Client: The target is a phosphotyrosine protein phosphatase I domain-containing protein from Actinomycetes.

Target sequence: MTDQIPNARPTILVACRKNAGRSQAAASIMRHLAGDKVLVLSGGSEPAGKVHEEVRQVLAERGLGVEEVPKAFDEAMVKSADVVVTMGCGEECPYFPGKRYLDWEVEDPHNQSVEKVRAIVDDIEQRVRSLLSELGIS

Starting binder: QSEEEVESYVFKKTSKEAQRDIRRYKALGMSDDEINEKLAPIQEERYERELERELRKYYKRLAQ

Backbone model:
Amino acid sequence: MTDQIPNARPTILVACRKNAGRSQAAASIMRHLAGDKVLVLSGGSEPAGKVHEEVRQVLAERGLGVEEVPKAFDEAMVKSADVVVTMGCGEECPYFPGKRYLDWEVEDPHNQSVEKVRAIVDDIEQRVRSLLSELGIS
Amino acid sequence: QSEEEVESYVFKKTSKEAQRDIRRYKALGMSDDEINEKLAPIQEERYERELERELRKYYKRLAQ
């Protein structure tokens, strides 16, 4: 399977509004499944002060971590990406020409029960696996 | 205040315009791939035009 680890490693940006739920889960799962075969960046249009506790808990149940400090995406991140995945940032989502854009209609995990957050994270995992498969990575 | 701040402003402004277009195109039934193909040249021209306009304003203020 060495032809799936080329010298050109794709960069994937996952963006949501707060960088505290959806993009944190997507980034964590993607890094876990793809390892160094992709470079994963994450950010929010309006970053929160901390990662949503239920999201941290659900990811921890799966042995996954988070980036503890939510951060804003910027133009440099978007320009560096080959694929940009947006989740719920609306008009505040980034757009720069020449990138592949995917908009995932994923529910906002903020203030949801842990059980609901598990379902949301399952949805994200399925989408991540589908994308990585399409890119020939997994 | 700086070129980087002007570029950031233009990026945010034109991104917002793009997202409004994307919402409209989705309402017409276009897929992500169709939208990307249609919007890319429009957004490239929009970004370049707006950046040129805003940089010109910035340099004019510096010359005062």

Consultant: All structures and outcomes here are computed predictions, untested by experiment.

Client: The first mutant combines F11L and D32L. The binder's Phe11 rests against target Glu75, Val78, Pro94 and Phe96, while its Asp32 hydrogen-bonds to the target's Asp103 backbone.

Consultant: It underperforms badly in silico, with no reliable binding pose. Leucine may be too small to replace the ring, but either change could be responsible.

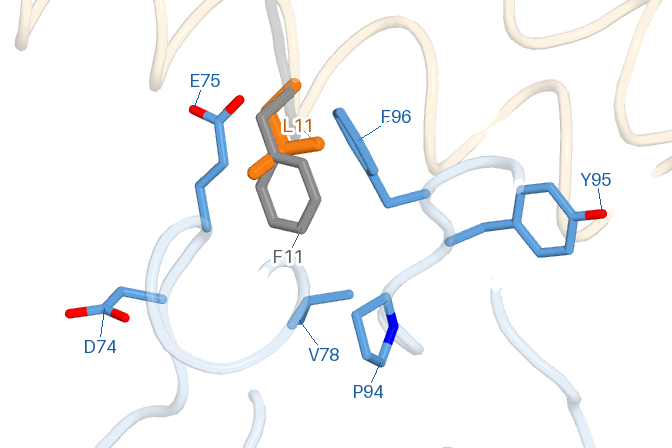
F11L overlaid on the parent pose near target Glu75, Val78 and Pro94, with the old side chain gray, the new orange and target residues blue. Throughout, dashed lines are the polar contacts of just the one model drawn; the text goes by what most predictions agree on, which may be fewer bonds.

Client: What about K26V with Y47W? Lys26 forms a salt bridge with target Asp103; Tyr47 hydrogen-bonds to target Glu75 and touches Phe96.

Consultant: The pair is predicted to be strongly deleterious. The binder's placement becomes uncertain, perhaps through the lost charge pair or tryptophan's bulk.

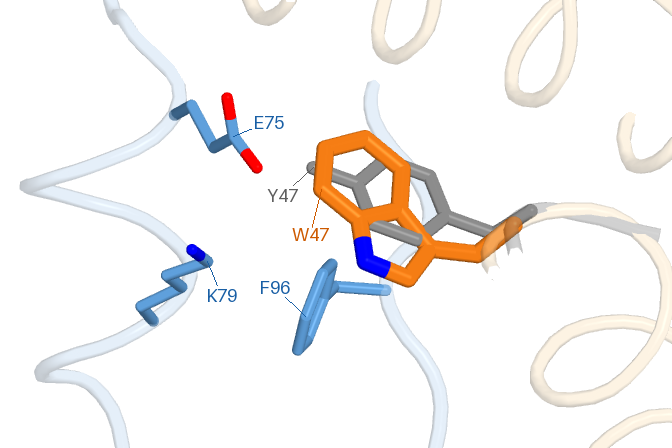
Y47W overlaid on the parent pose, beside target Glu75, Lys79 and Phe96.

Client: And E7R with D32L? Glu7 sits near the like-charged target Glu75, and Asp32 has its backbone bond.

Consultant: This is predicted to be neutral, so the parent sequence stays. Arg7 only grazes Glu75, while Leu32 lies against target Tyr101 and Leu102. Since Leu32 is tolerated here, F11L probably caused the first mutant's loss.

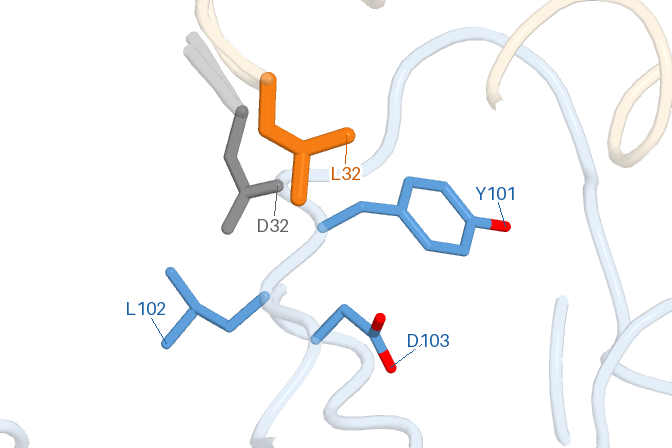
D32L beside target Tyr101, Leu102 and Asp103.

Client: Next is Q43M, in the second helix, where Gln43 contacts target Tyr95 and Pro97.

Consultant: It outperforms in silico and becomes the parent sequence. Met43 keeps only the Tyr95 contact, and binder Ser15 now also presses against that residue. A flexible, nonpolar side chain probably suits the aromatic ring better than an amide.

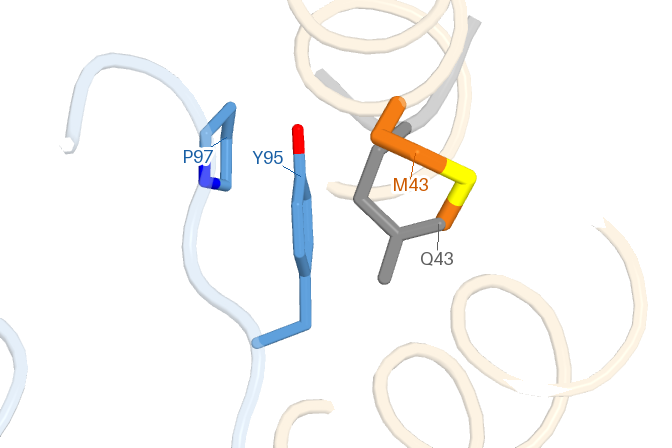
Q43M with target Tyr95 and Pro97.

Client: How do K16R and N36D fare? Lys16 pairs with target Glu92; Asn36 touches target Tyr101 and hydrogen-bonds to its backbone.

Consultant: They perform on par in silico and are not kept. Arg16 trades the salt bridge for contact with target Glu91, and Asp36 bonds to the target's Gly98 backbone instead. The gains may offset the losses.

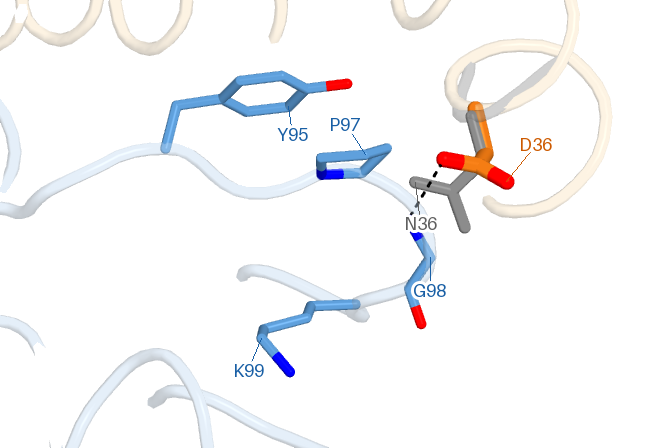
N36D near target Pro97, Gly98 and Lys99, with the parent overlaid on the new pose.

Client: What of F11H alone? Phe11 now nestles among target Asp74, Glu75, Val78 and Pro94.

Consultant: It is predicted to be severely deleterious, leaving no dependable pose. Histidine is aromatic but smaller and more polar, suggesting this patch needs a large hydrophobic ring.

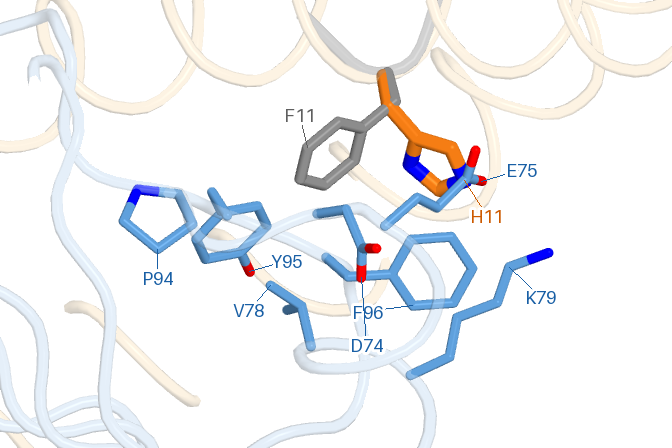
F11H overlaid on the parent pose, among target Asp74, Glu75, Val78 and Pro94.

Client: Then F11K with N36M, replacing that same ring and the asparagine bonded to target Tyr101?

Consultant: This mutant underperforms heavily in silico and cannot be placed reliably. Lysine apparently cannot substitute for the ring despite the nearby acids, though Met36 may contribute.

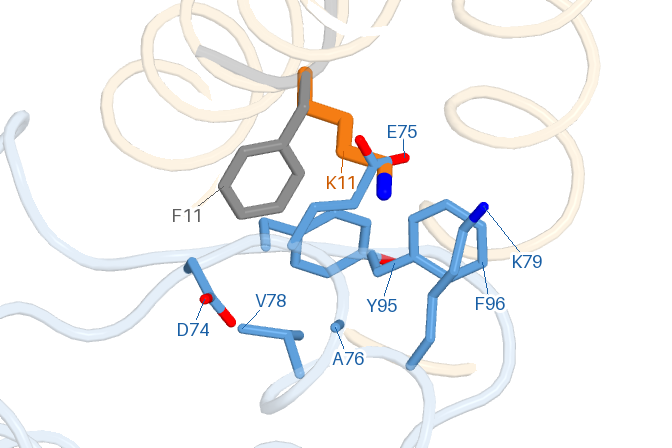
F11K overlaid on the parent pose, near target Asp74, Glu75 and Val78.

Client: K26Y and M43N alter the salt bridge to target Asp103 and the methionine on target Tyr95.

Consultant: The predicted effect is strongly deleterious. Tyr26 bonds to the target's Tyr101 backbone and Asn43 still meets Tyr95, but binder Lys16 also loses its salt bridge. Lost charge pairs and a polar group against the ring could both matter.

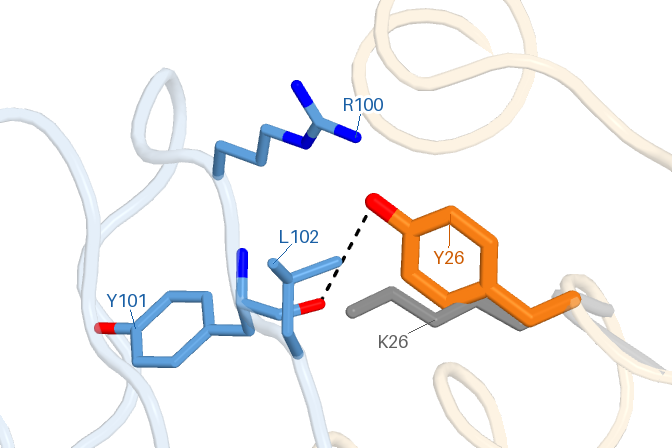
K26Y near target Arg100, Tyr101 and Leu102, with the parent overlaid on the new pose.

Client: What does Y47Q do, given Tyr47's contacts with target Glu75 and Phe96?

Consultant: It comes out neutral in silico and is not adopted. Gln47 merely brushes target Pro97, while binder Phe11 picks up target Tyr95 and Phe96, possibly compensating.

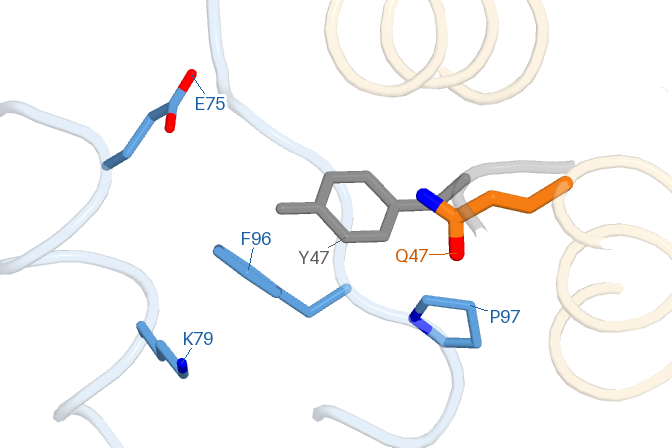
Y47Q with target Glu75, Phe96 and Pro97.

Client: And S15K? In the first helix, Ser15 sits against target Pro94 and Tyr95, hydrogen-bonding to the latter's backbone.

Consultant: It underperforms by a wide margin in silico, without a trustworthy pose. Lysine probably cannot fit where serine approaches the backbone so closely.

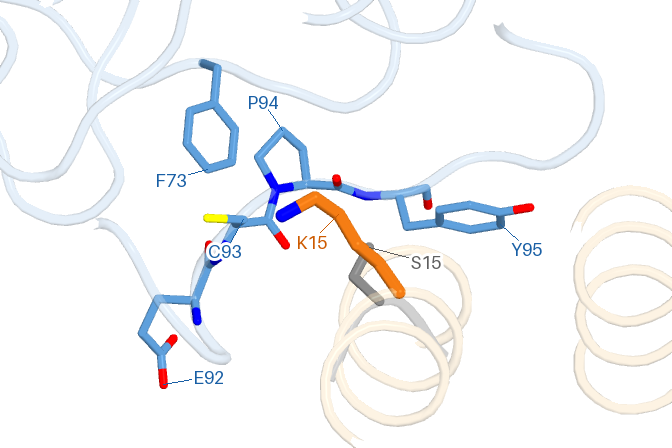
S15K overlaid on the parent pose, beside target Cys93, Pro94 and Tyr95.

Client: Next come E5D and E44R. Glu5 has no lasting target contact, and Glu44 leans on target Pro97.

Consultant: Together they are predicted to be neutral, and the parent sequence stands. Asp5 stays off the target and Arg44 retains Pro97, suggesting that contact tolerates either charge.

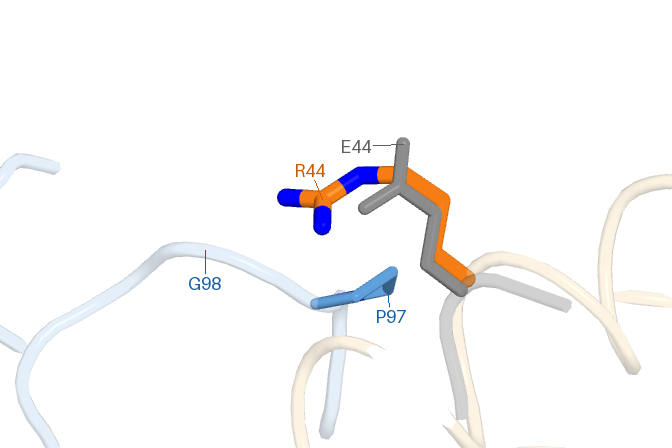
E44R beside target Pro97 and Gly98.

Client: How about Q19S? Gln19 touches target Glu91 and Cys93 and bonds to the Pro94 backbone.

Consultant: The mutant underperforms in silico. Ser19 keeps only Glu91, and binder Ser15 loses packing too. Serine seems too short to reach the loop's backbone.

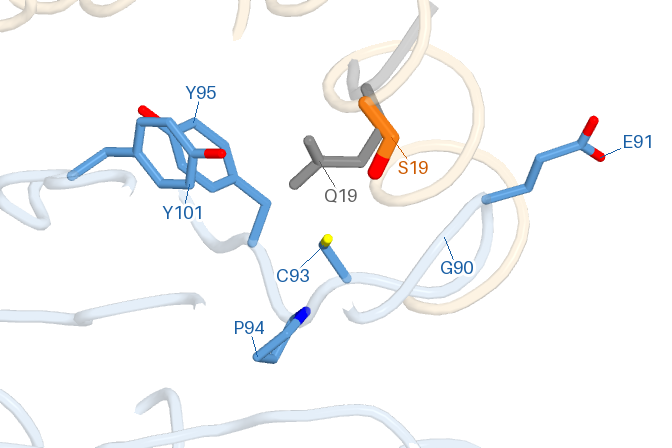
Q19S with target Glu91, Cys93 and Pro94.

Client: N36D returns, with E52A. Asn36 bonds to the target's Tyr101 backbone; Glu52 makes no consistent contact.

Consultant: This pair is predicted to be beneficial, and both enter the parent sequence. Asp36 preserves the Tyr101 contacts, and Ala52 stays off the target. Binder Gln19 regains a backbone bond to target Cys93, while binder Asp32 loses its own to Asp103. These contacts do not clearly explain the gain, and neither change can take sole credit.

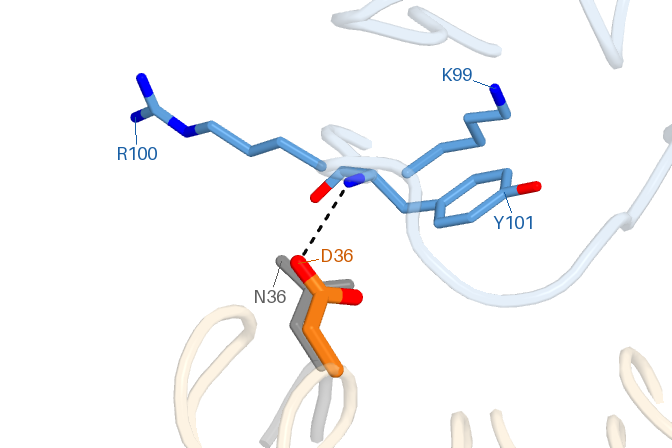
N36D beside target Lys99, Arg100 and Tyr101.

Client: What about D32Y with A40I? Asp32 now only skims target residues Tyr101 to Asp103, and Ala40 lightly meets target Tyr95, Pro97 and Gly98.

Consultant: They underperform sharply in silico, and no convincing pose emerges. Added bulk at either site may hold the second helix away from the target.

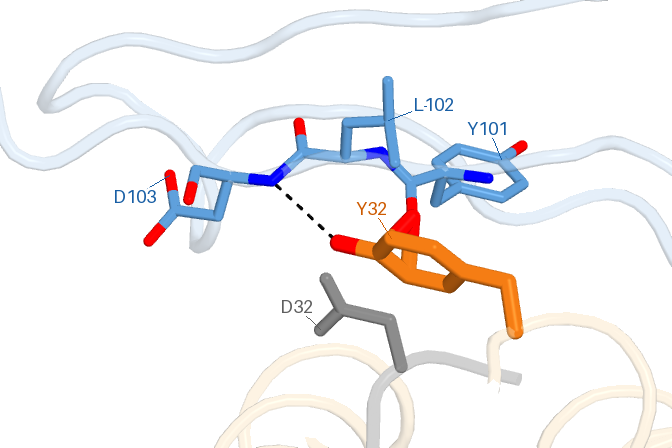
D32Y with target Tyr101, Leu102 and Asp103.

Client: And A40E alone, at that lightly touching alanine?

Consultant: It is predicted to be deleterious. Glu40 presses on target Gly98, where a larger, charged group may be hard to accommodate.

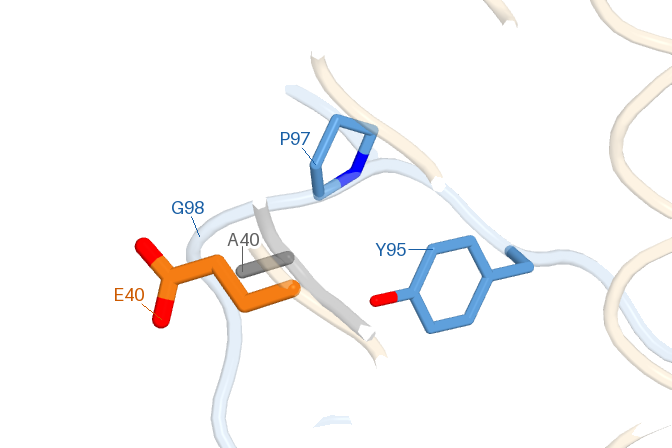
A40E near target Tyr95, Pro97 and Gly98.

Client: L39V changes a leucine lying against target Tyr95.

Consultant: In silico, it underperforms. Val39 still reaches Tyr95, but binder Phe11 loses target Asp74 and Val78 while gaining Phe96. The shorter side chain may shift how the binder sits.

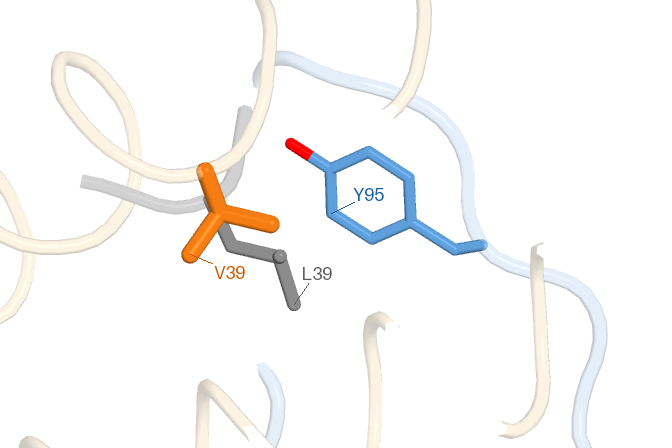
L39V against target Tyr95.

Client: What happens with S8K and Q19N? Ser8 grazes target Glu75; Gln19 bonds to the target backbone at Cys93 and Pro94.

Consultant: A large deleterious effect is predicted, with no settled pose. Asparagine may lack the reach, as serine seems to, though Lys8 could also interfere.

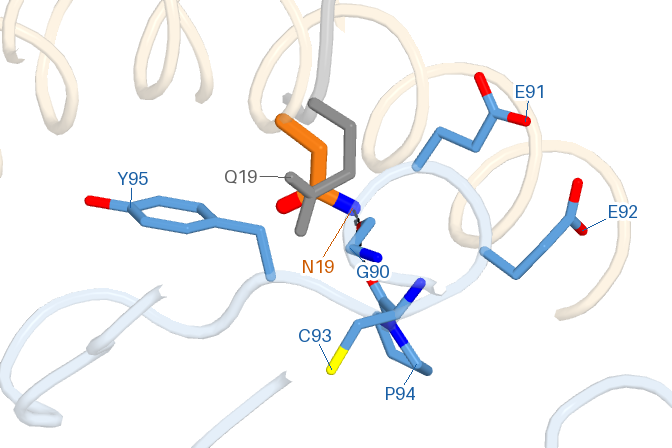
Q19N beside target Glu91, Cys93 and Pro94.

Client: And E34A with E44R? Glu34 has no stable target contact, while Glu44 rests on target Pro97.

Consultant: This mutant outperforms the parent sequence in silico, and both changes are kept. Arg44 holds Pro97 and adds a hydrogen bond to its backbone; Ala34 stays off the target. That bond may help, but E44R is neutral alongside E5D, so Ala34 or the intervening changes may matter.

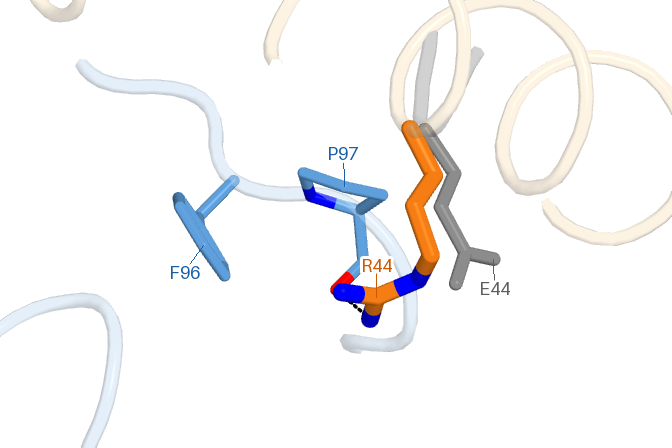
E44R with target Phe96 and Pro97.

Client: Which design comes out best overall?

Consultant: That one, carrying E34A, N36D, Q43M, E44R and E52A. It far outperforms the start in silico.

Final binder: QSEEEVESYVFKKTSKEAQRDIRRYKALGMSDDAIDEKLAPIMRERYERELARELRKYYKRLAQ

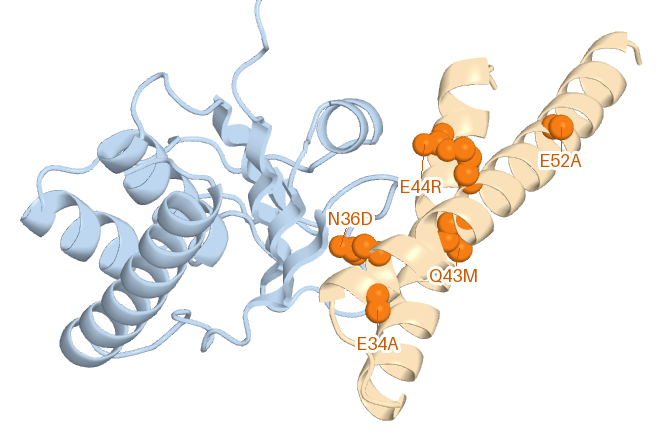
The final complex, with the target pale blue, the binder pale orange and side chains differing from the start as orange spheres.

Client: So what does this target want from a binder?

Consultant: The predictions favor nonpolar packing around target Tyr95, supplied by binder Ala18, Ile22, Leu39 and Met43, plus phenylalanine at binder position 11 against target Val78 and Pro94. They also favor side chains sized to bond with the target's backbone: small Ser15 to Tyr95, longer Gln19 to Pro94, Asp36 or asparagine to Tyr101, and possibly Arg44 to Pro97. Binder Lys16, Arg20 and Arg23 pair with the target's acidic Glu91 and Glu92, though no mutant isolates their value.

On the binder, the predictions argue against smaller or polar replacements for Phe11, a long side chain at 15, shortening 19 or 39, and probably enlarging Ala40. Both mutants replacing Lys26 fare poorly, although each carries a second change. Position 47 is more forgiving, at least of glutamine.